# Substitutions in a minibinder against a pyrophosphokinase

The target is 2-amino-4-hydroxy-6-hydroxymethyldihydropteridine pyrophosphokinase from Alphaproteobacteria.

Target sequence: MIAIGANLRAPGLGPLTSRPALASLRLARAGLRPERLSRLYCARPWPAGLGPAYVNAVALVRSRLAPPVILGRLLEIERAFGRRRRRRNDPRTLDLDLLAAGTTVTGETCDPVLPHPTLHDRAFVLRPLLDVCPRWRHPVQASPLSVLLARVSRPGDTWAWKRSTRRRKGAFRLKTR

Starting binder sequence: MDEDFEDALDRAEDWAQAFRDALKGEPSDGENYNETFYIDFVLPDDPDGVIRFRYDIYKTDDPDDVRVDVYVDPA

Here is the predicted structure of the unmutated complex.
Amino acid sequence: MIAIGANLRAPGLGPLTSRPALASLRLARAGLRPERLSRLYCARPWPAGLGPAYVNAVALVRSRLAPPVILGRLLEIERAFGRRRRRRNDPRTLDLDLLAAGTTVTGETCDPVLPHPTLHDRAFVLRPLLDVCPRWRHPVQASPLSVLLARVSRPGDTWAWKRSTRRRKGAFRLKTR
Amino acid sequence: MDEDFEDALDRAEDWAQAFRDALKGEPSDGENYNETFYIDFVLPDDPDGVIRFRYDIYKTDDPDDVRVDVYVDPA
Repeated sequence: MIAIGANLRAPGLGPLTSRPALASLRLARAGLRPERLSRLYCARPWPAGLGPAYVNAVALVRSRLAPPVILGRLLEIERAFGRRRRRRNDPRTLDLDLLAAGTTVTGETCDPVLPHPTLHDRAFVLRPLLDVCPRWRHPVQASPLSVLLARVSRPGDTWAWKRSTRRRKGAFRLKTR
Repeated sequence: MDEDFEDALDRAEDWAQAFRDALKGEPSDGENYNETFYIDFVLPDDPDGVIRFRYDIYKTDDPDDVRVDVYVDPA
């Protein structure tokens, strides 16, 4: 399971809501083709500040690669986005996190640490996780996602992004051919 | 359920727009981009059920020529 986030607007890269889509294409080319995608979510910075809203999604990827190999590929994708900014301490325009690999549990000194050490504390991770793997249970916390989310959720912390309110019937048509 | 199907379509449309926005205005590496993806959206009322969509994504060397077609993939 891979978390996709972005919080930095950048000229020439399009809107923040397109970043998870671009990341999904890069993941596919890296041999980490998404099979499921969450909704696109917006999140407020925490603690409540004046920082820009975050865009988050989660991808479910089927892979036989070992977690350190997967992490290496995620870092290469992130670096490609970071180098476009040309600033030494530039905030990332794209964050990719390896959240979990099946039921694998690694030690706190491993690279990567699995499950991701803070995933259970983040509503902006747990809400999209519910979209892609609603029956997933945290292998260390021994808890379903609904229980984890209930511990951390707050009003207005995270919401699904929508192109147009109440425009479902006019905004999209299936192609029949 | 019709509401589950409409929810899945709404998600599929949001991602189709996100793909179009991600590719618009950015030139490719000098080659046409033509990819097919299969994405499953889990049903809100049935955590074991999915609706599968096929995305056909086209981009030519014209930066304004981006097309994303979405189809329901048969079960």

All structures and binding effects here are computed rather than measured.

## L9E+E13L+V42Y

L9E+E13L+V42Y is predicted to leave the complex about as stable as before. On the binder's helix, Leu13 gives up the salt bridge from Glu13 to target Arg163 but rests against that arginine and Phe172, while Glu9 still meets target Leu174. On the first strand, Tyr42 keeps the valine's contacts and adds a hydrogen bond to target Arg36. Gains and losses may cancel, and the starting design remains the parent sequence.

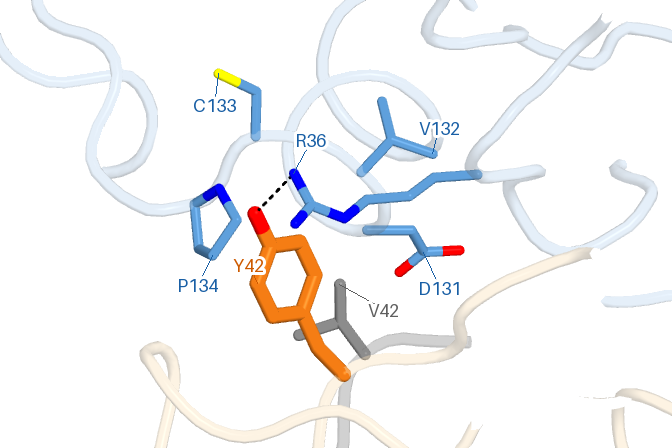
V42Y, with the old side chain gray, the new one orange, and target residues including Arg36, Val132 and Pro134 blue. Throughout, dashed lines are the polar contacts of just the one model drawn; some don't hold up in repeat predictions, and the text doesn't count them.

## E13A+E26L

The model suggests that E13A+E26L raises affinity. In a binder loop, Glu26 only grazes target Gly12, whereas Leu26 settles against target Leu22. Binder Ala13 loses the salt bridge but stays against target Arg163 and Phe172, and binder Glu31 gains salt bridges to target Arg26 and Arg29. The new hydrophobic contact plausibly helps, though neither substitution is tested alone. Both enter the parent sequence.

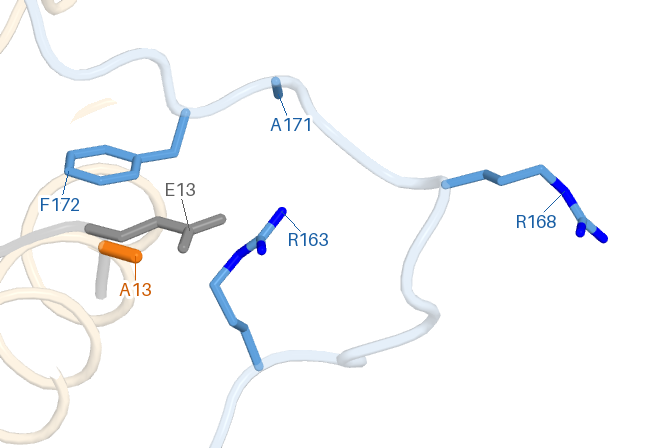
E13A beside target Arg163 and Phe172.

## A12W+G25V+F53V

For A12W+G25V+F53V, predicted binding is lower. On the binder's helix, Val25 reaches target Gly12, Leu13 and Leu22, while Trp12, for all its bulk, finds only the alanine's partner, target Phe172. On the second strand, Val53 loses the phenylalanine's contact with target Leu174, as binder Leu9 also lets go of it. Uncovering that leucine may outweigh the gains, and the parent sequence stands.

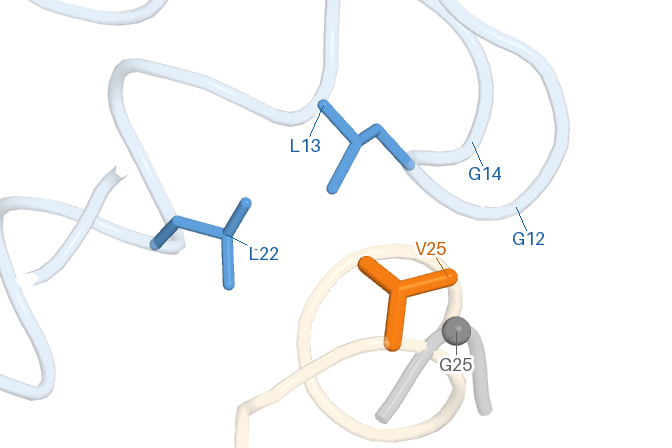
G25V near target Gly12, Leu13 and Leu22.

## A13H+V42R

A13H+V42R is expected to destabilize the complex. Binder Val42 sits among target Arg36, Val132 and Pro134; arginine keeps only the proline contact, although it hydrogen-bonds to the backbone of target Asp131. A long cation probably suits this partly nonpolar, arginine-flanked patch poorly. Binder His13 also loses target Arg163 while retaining Phe172. Neither substitution is kept.

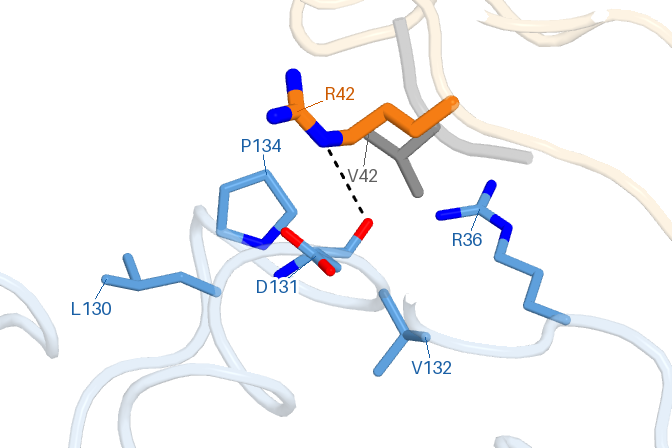
V42R with target Arg36, Asp131, Val132 and Pro134.

## L9Q+Q17E+V42P

The model puts the affinity of L9Q+Q17E+V42P below that of the parent sequence, which is retained. Binder Gln9 loses target Leu174, and binder Pro42 loses target Val132 and Pro134. On the helix, Glu17 lies against target Arg163 as the glutamine does, without forming a salt bridge. Thinner hydrophobic packing is a likely cost, and proline may also distort the strand.

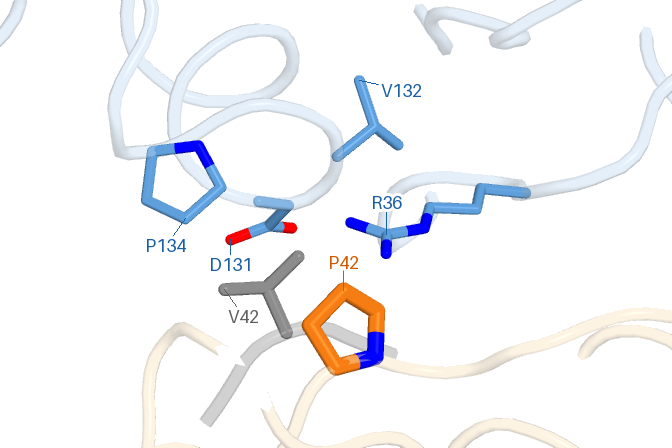
V42P with target Arg36, Val132 and Pro134.

## R20S+Y38E+V70E

For R20S+Y38E+V70E, computed binding is far lower, and the variant is dropped. It cannot be placed reliably on the target, so only the old contacts offer clues. Binder Arg20 and Tyr38 merely brush the target, whereas Val70, on the third strand, lies against target Phe172. A carboxylate beside that ring could be costly to desolvate, but this is conjecture.

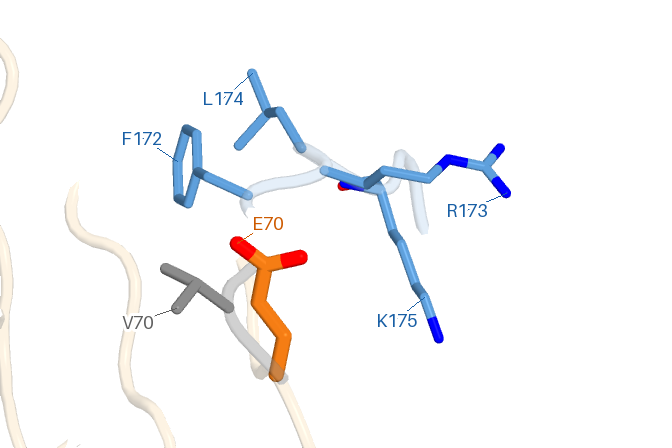
V70E, with the variant laid onto the parent sequence's pose, near target Phe172, Arg173, Leu174 and Lys175.

## F19V+P47L+V50K

The predicted outcome of F19V+P47L+V50K is a much less stable complex. Phe19 on the binder's helix covers target Ala21, Ser24 and Leu25, a surface the shorter valine hardly reaches. In a binder loop, Leu47 keeps target Pro134 but loses Arg135, and on the second strand Lys50 brings positive charge near target Arg36. Lost packing and repulsion could both contribute, and none of these substitutions is kept.

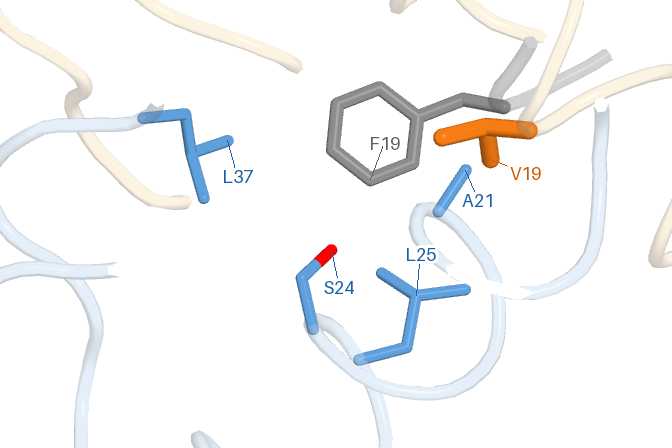
F19V facing target Ala21, Ser24, Leu25 and Leu37.

## D10E+A13K+Y71A

The model suggests that D10E+A13K+Y71A leaves affinity higher than before. Lengthening binder Asp10 to glutamate moves its salt bridge from target Lys162 to Arg163, perhaps with better geometry. Yet binder Lys13 lies against that same arginine, like charge to like, and Ala71 on the third strand loses the tyrosine's contact with target Lys175. The contacts do not fully explain the gain. All three substitutions join the parent sequence.

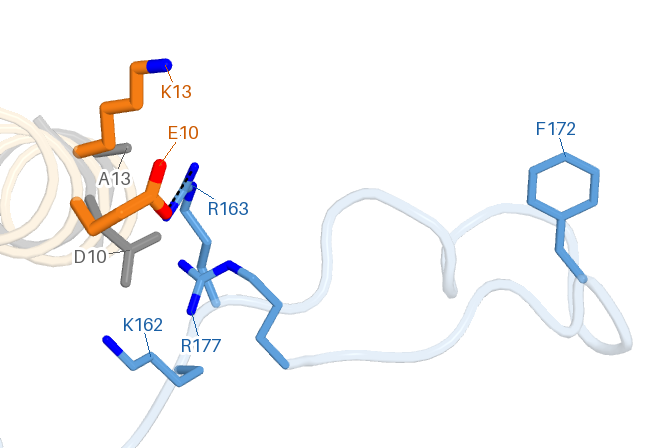
D10E+A13K near target Lys162, Arg163 and Phe172.

## K13A+V72P

For K13A+V72P, predicted binding is roughly steady. Binder Ala13 removes the like charge beside target Arg163 while still touching it, and neither valine nor proline at binder position 72 makes a lasting contact. This suggests that the lysine is neither essential nor a serious liability. The parent sequence keeps Lys13 and Val72.

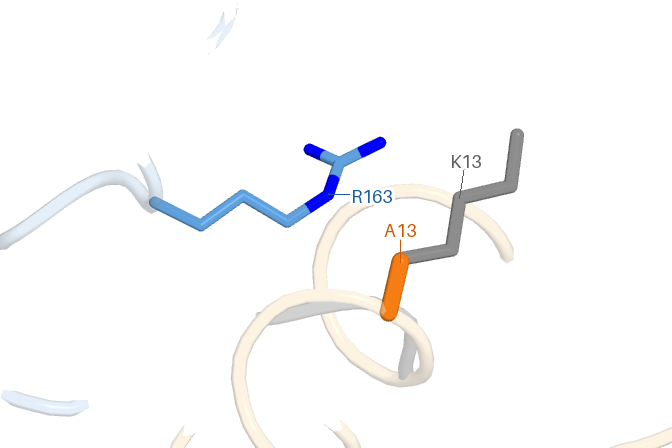
K13A beside target Arg163.

## R20S+K24R+V72P

R20S+K24R+V72P is predicted to stabilize the complex. Two helix positions without steady partners now engage the target's backbone: binder Ser20 hydrogen-bonds to target Ala171, and binder Arg24 to target Gly170, despite the nearby charge of target Arg168. Binder Lys13 and Ala16 also gain contact with target Phe172, while binder Pro72 just skims target Lys175. A better hold on this target loop is a plausible explanation, and all three substitutions are carried forward.

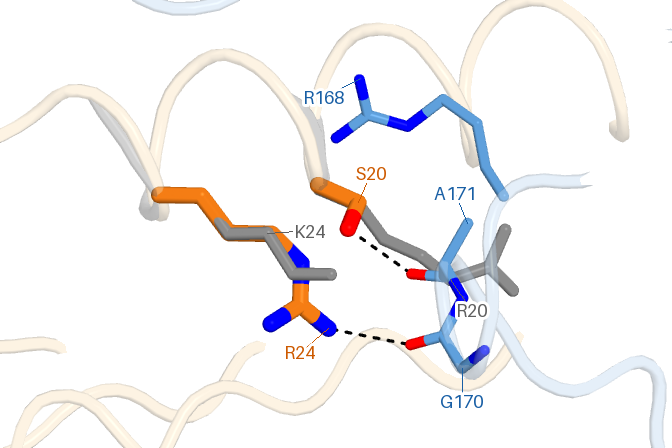
R20S+K24R with target Arg168, Gly170 and Ala171.

## R24K+P47V

The model suggests that R24K+P47V lowers affinity. Binder Lys24 loses the hydrogen bond to target Gly170, whereas binder Val47 preserves the proline's contacts with target Pro134 and Arg135. That points toward the guanidinium group mattering more than charge alone, though losing proline could also loosen the binder's loop. The parent sequence is unchanged.

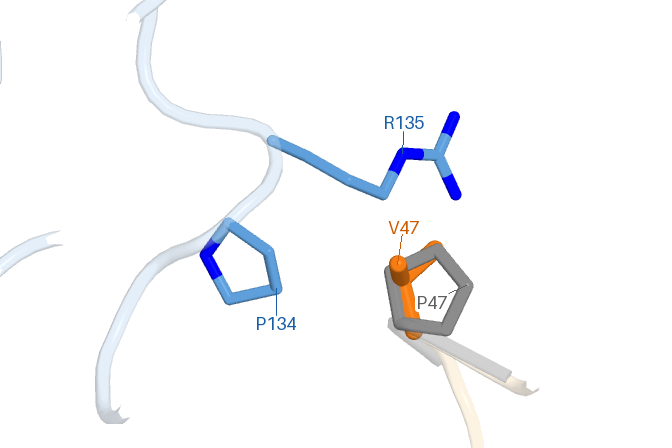
P47V against target Pro134 and Arg135.

## F19M+E31P+D40N

For F19M+E31P+D40N, modelled binding is lower. Binder Met19 keeps target Leu25 but loses Ala21, and binder Pro31 gives up the salt bridge to target Arg26. On the first strand, Asn40 retains the backbone pairing with target Glu35 and adds a hydrogen bond there. That apparently cannot repay the loss of the ring and the ion pair, and the variant is set aside.

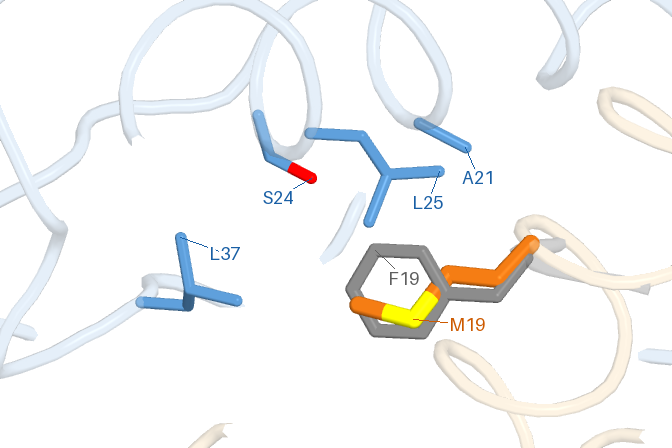
F19M facing target Ala21, Ser24, Leu25 and Leu37.

## E10W+D14Y+V70E

E10W+D14Y+V70E is expected to destabilize the complex severely. Binder Glu10 and Asp14 both form salt bridges with target Arg163. Their aromatic replacements find other partners, Trp10 on target Arg166 and Phe172 and Tyr14 on target Leu40 and Trp161, but cannot supply the charge. Binder Glu70 also loses the valine's packing against target Phe172 and Leu174 and its backbone pairing with target Arg173 and Lys175. Either loss could be serious, and the parent sequence stays.

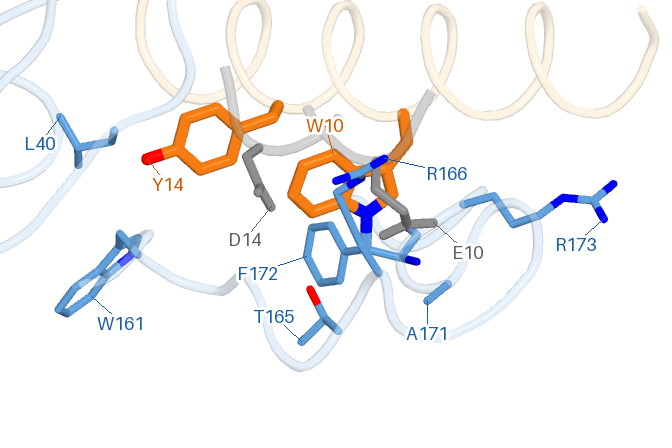
E10W+D14Y among target Leu40, Trp161, Arg166 and Phe172.

## N32P+E35D+D40N

The model gives N32P+E35D+D40N lower affinity than the parent sequence. Pro32 in the binder's loop loses the asparagine's backbone hydrogen bond to target Arg29, and binder Asp35 switches the glutamate's salt bridge from target Arg29 to Arg33. Binder Glu31 also parts from target Arg26. Binder Asn40 again adds a hydrogen bond to target Glu35, but releasing the arginines of the target's helix probably costs more. Nothing is carried forward.

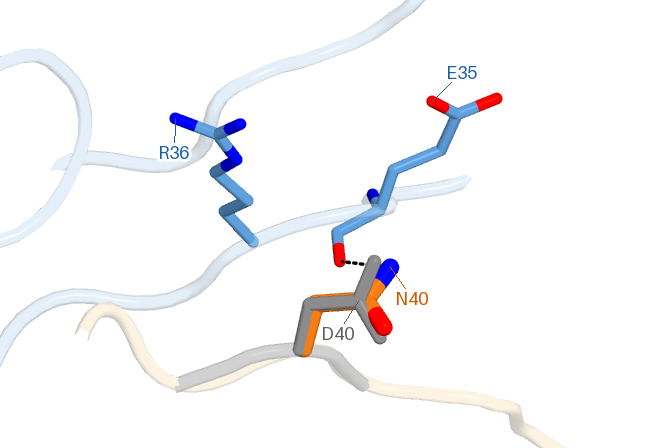
D40N beside target Glu35 and Arg36.

## L26S+V68W

For L26S+V68W, predicted binding is much lower. Binder Ser26 trades hydrophobic contact with target Leu22 for a hydrogen bond to the backbone of target Gly12. On the third strand, Trp68 keeps the valine's contact with target Phe172 and backbone pairing with Arg173. Losing the leucine may hurt and the indole may crowd its neighbors, but the contacts hardly explain so large a drop. Both substitutions are discarded.

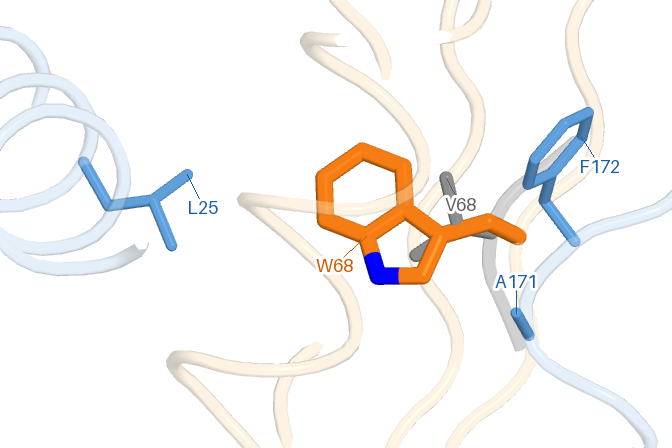
V68W near target Leu25, Ala171 and Phe172.

## R24F+V70E

The computed outcome of R24F+V70E is a far less stable complex, so the parent sequence stands. Binder Phe24 cannot replace the arginine's hydrogen bond to target Gly170, and binder Glu70 again detaches from target Phe172 through Lys175. Every variant containing V70E fares far worse, which implicates it, although it never appears alone.

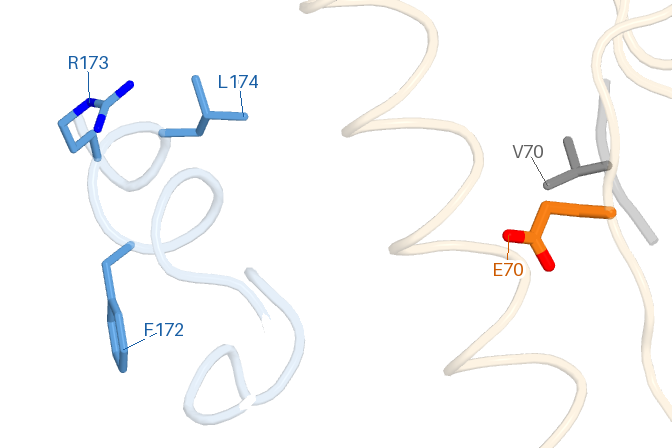
V70E with target Phe172, Arg173 and Leu174.

## The best design and what the target wants

The best design carries D10E+A13K+Y71A and R20S+K24R+V72P on top of E13A+E26L, so position 13 ends as lysine. It is predicted to bind far better than the starting design, with a confidently modelled interface.

Its sequence is: MDEDFEDALERAKDWAQAFSDALRGLPSDGENYNETFYIDFVLPDDPDGVIRFRYDIYKTDDPDDVRVDVAPDPA

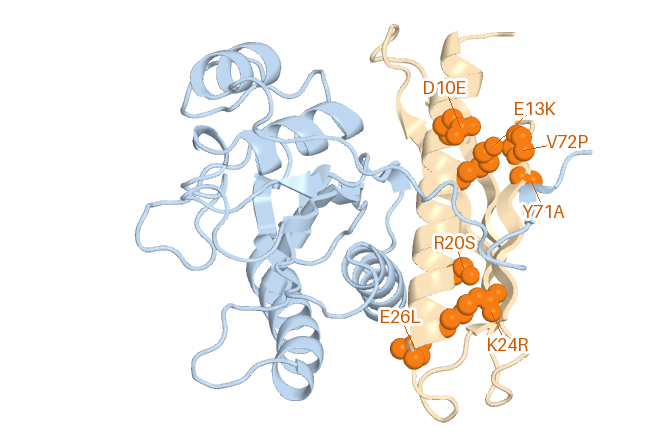
The whole complex, with the target pale blue, the binder pale orange, and side chains that differ from the start as orange spheres.

The predictions favor hydrophobic cover for the target's Ala21, Leu22, Leu25 and Leu37, supplied by binder Phe19, Leu26 and the never-varied Trp15. They also favor compact nonpolar side chains on the strands: binder Val42 against target Val132 and Pro134, and binder Val68 and Val70 against target Phe172, where the backbones pair along target Arg173 to Lys175.

Around this core, the favored design meets a basic surface with acids, placing binder Glu10 and Asp14 at target Arg163, and binder Glu31 and Glu35 at target Arg26 and Arg29. Binder Ser20 and Arg24 offer hydrogen bonds to the backbone of the target's loop.

Because substitutions always come in groups, each single preference is an inference. With that caution, the predictions argue against glutamate at binder position 70, arginine or proline at 42, smaller side chains at 19, proline at 31 or 32, and trading hydrophobic packing for an isolated hydrogen bond.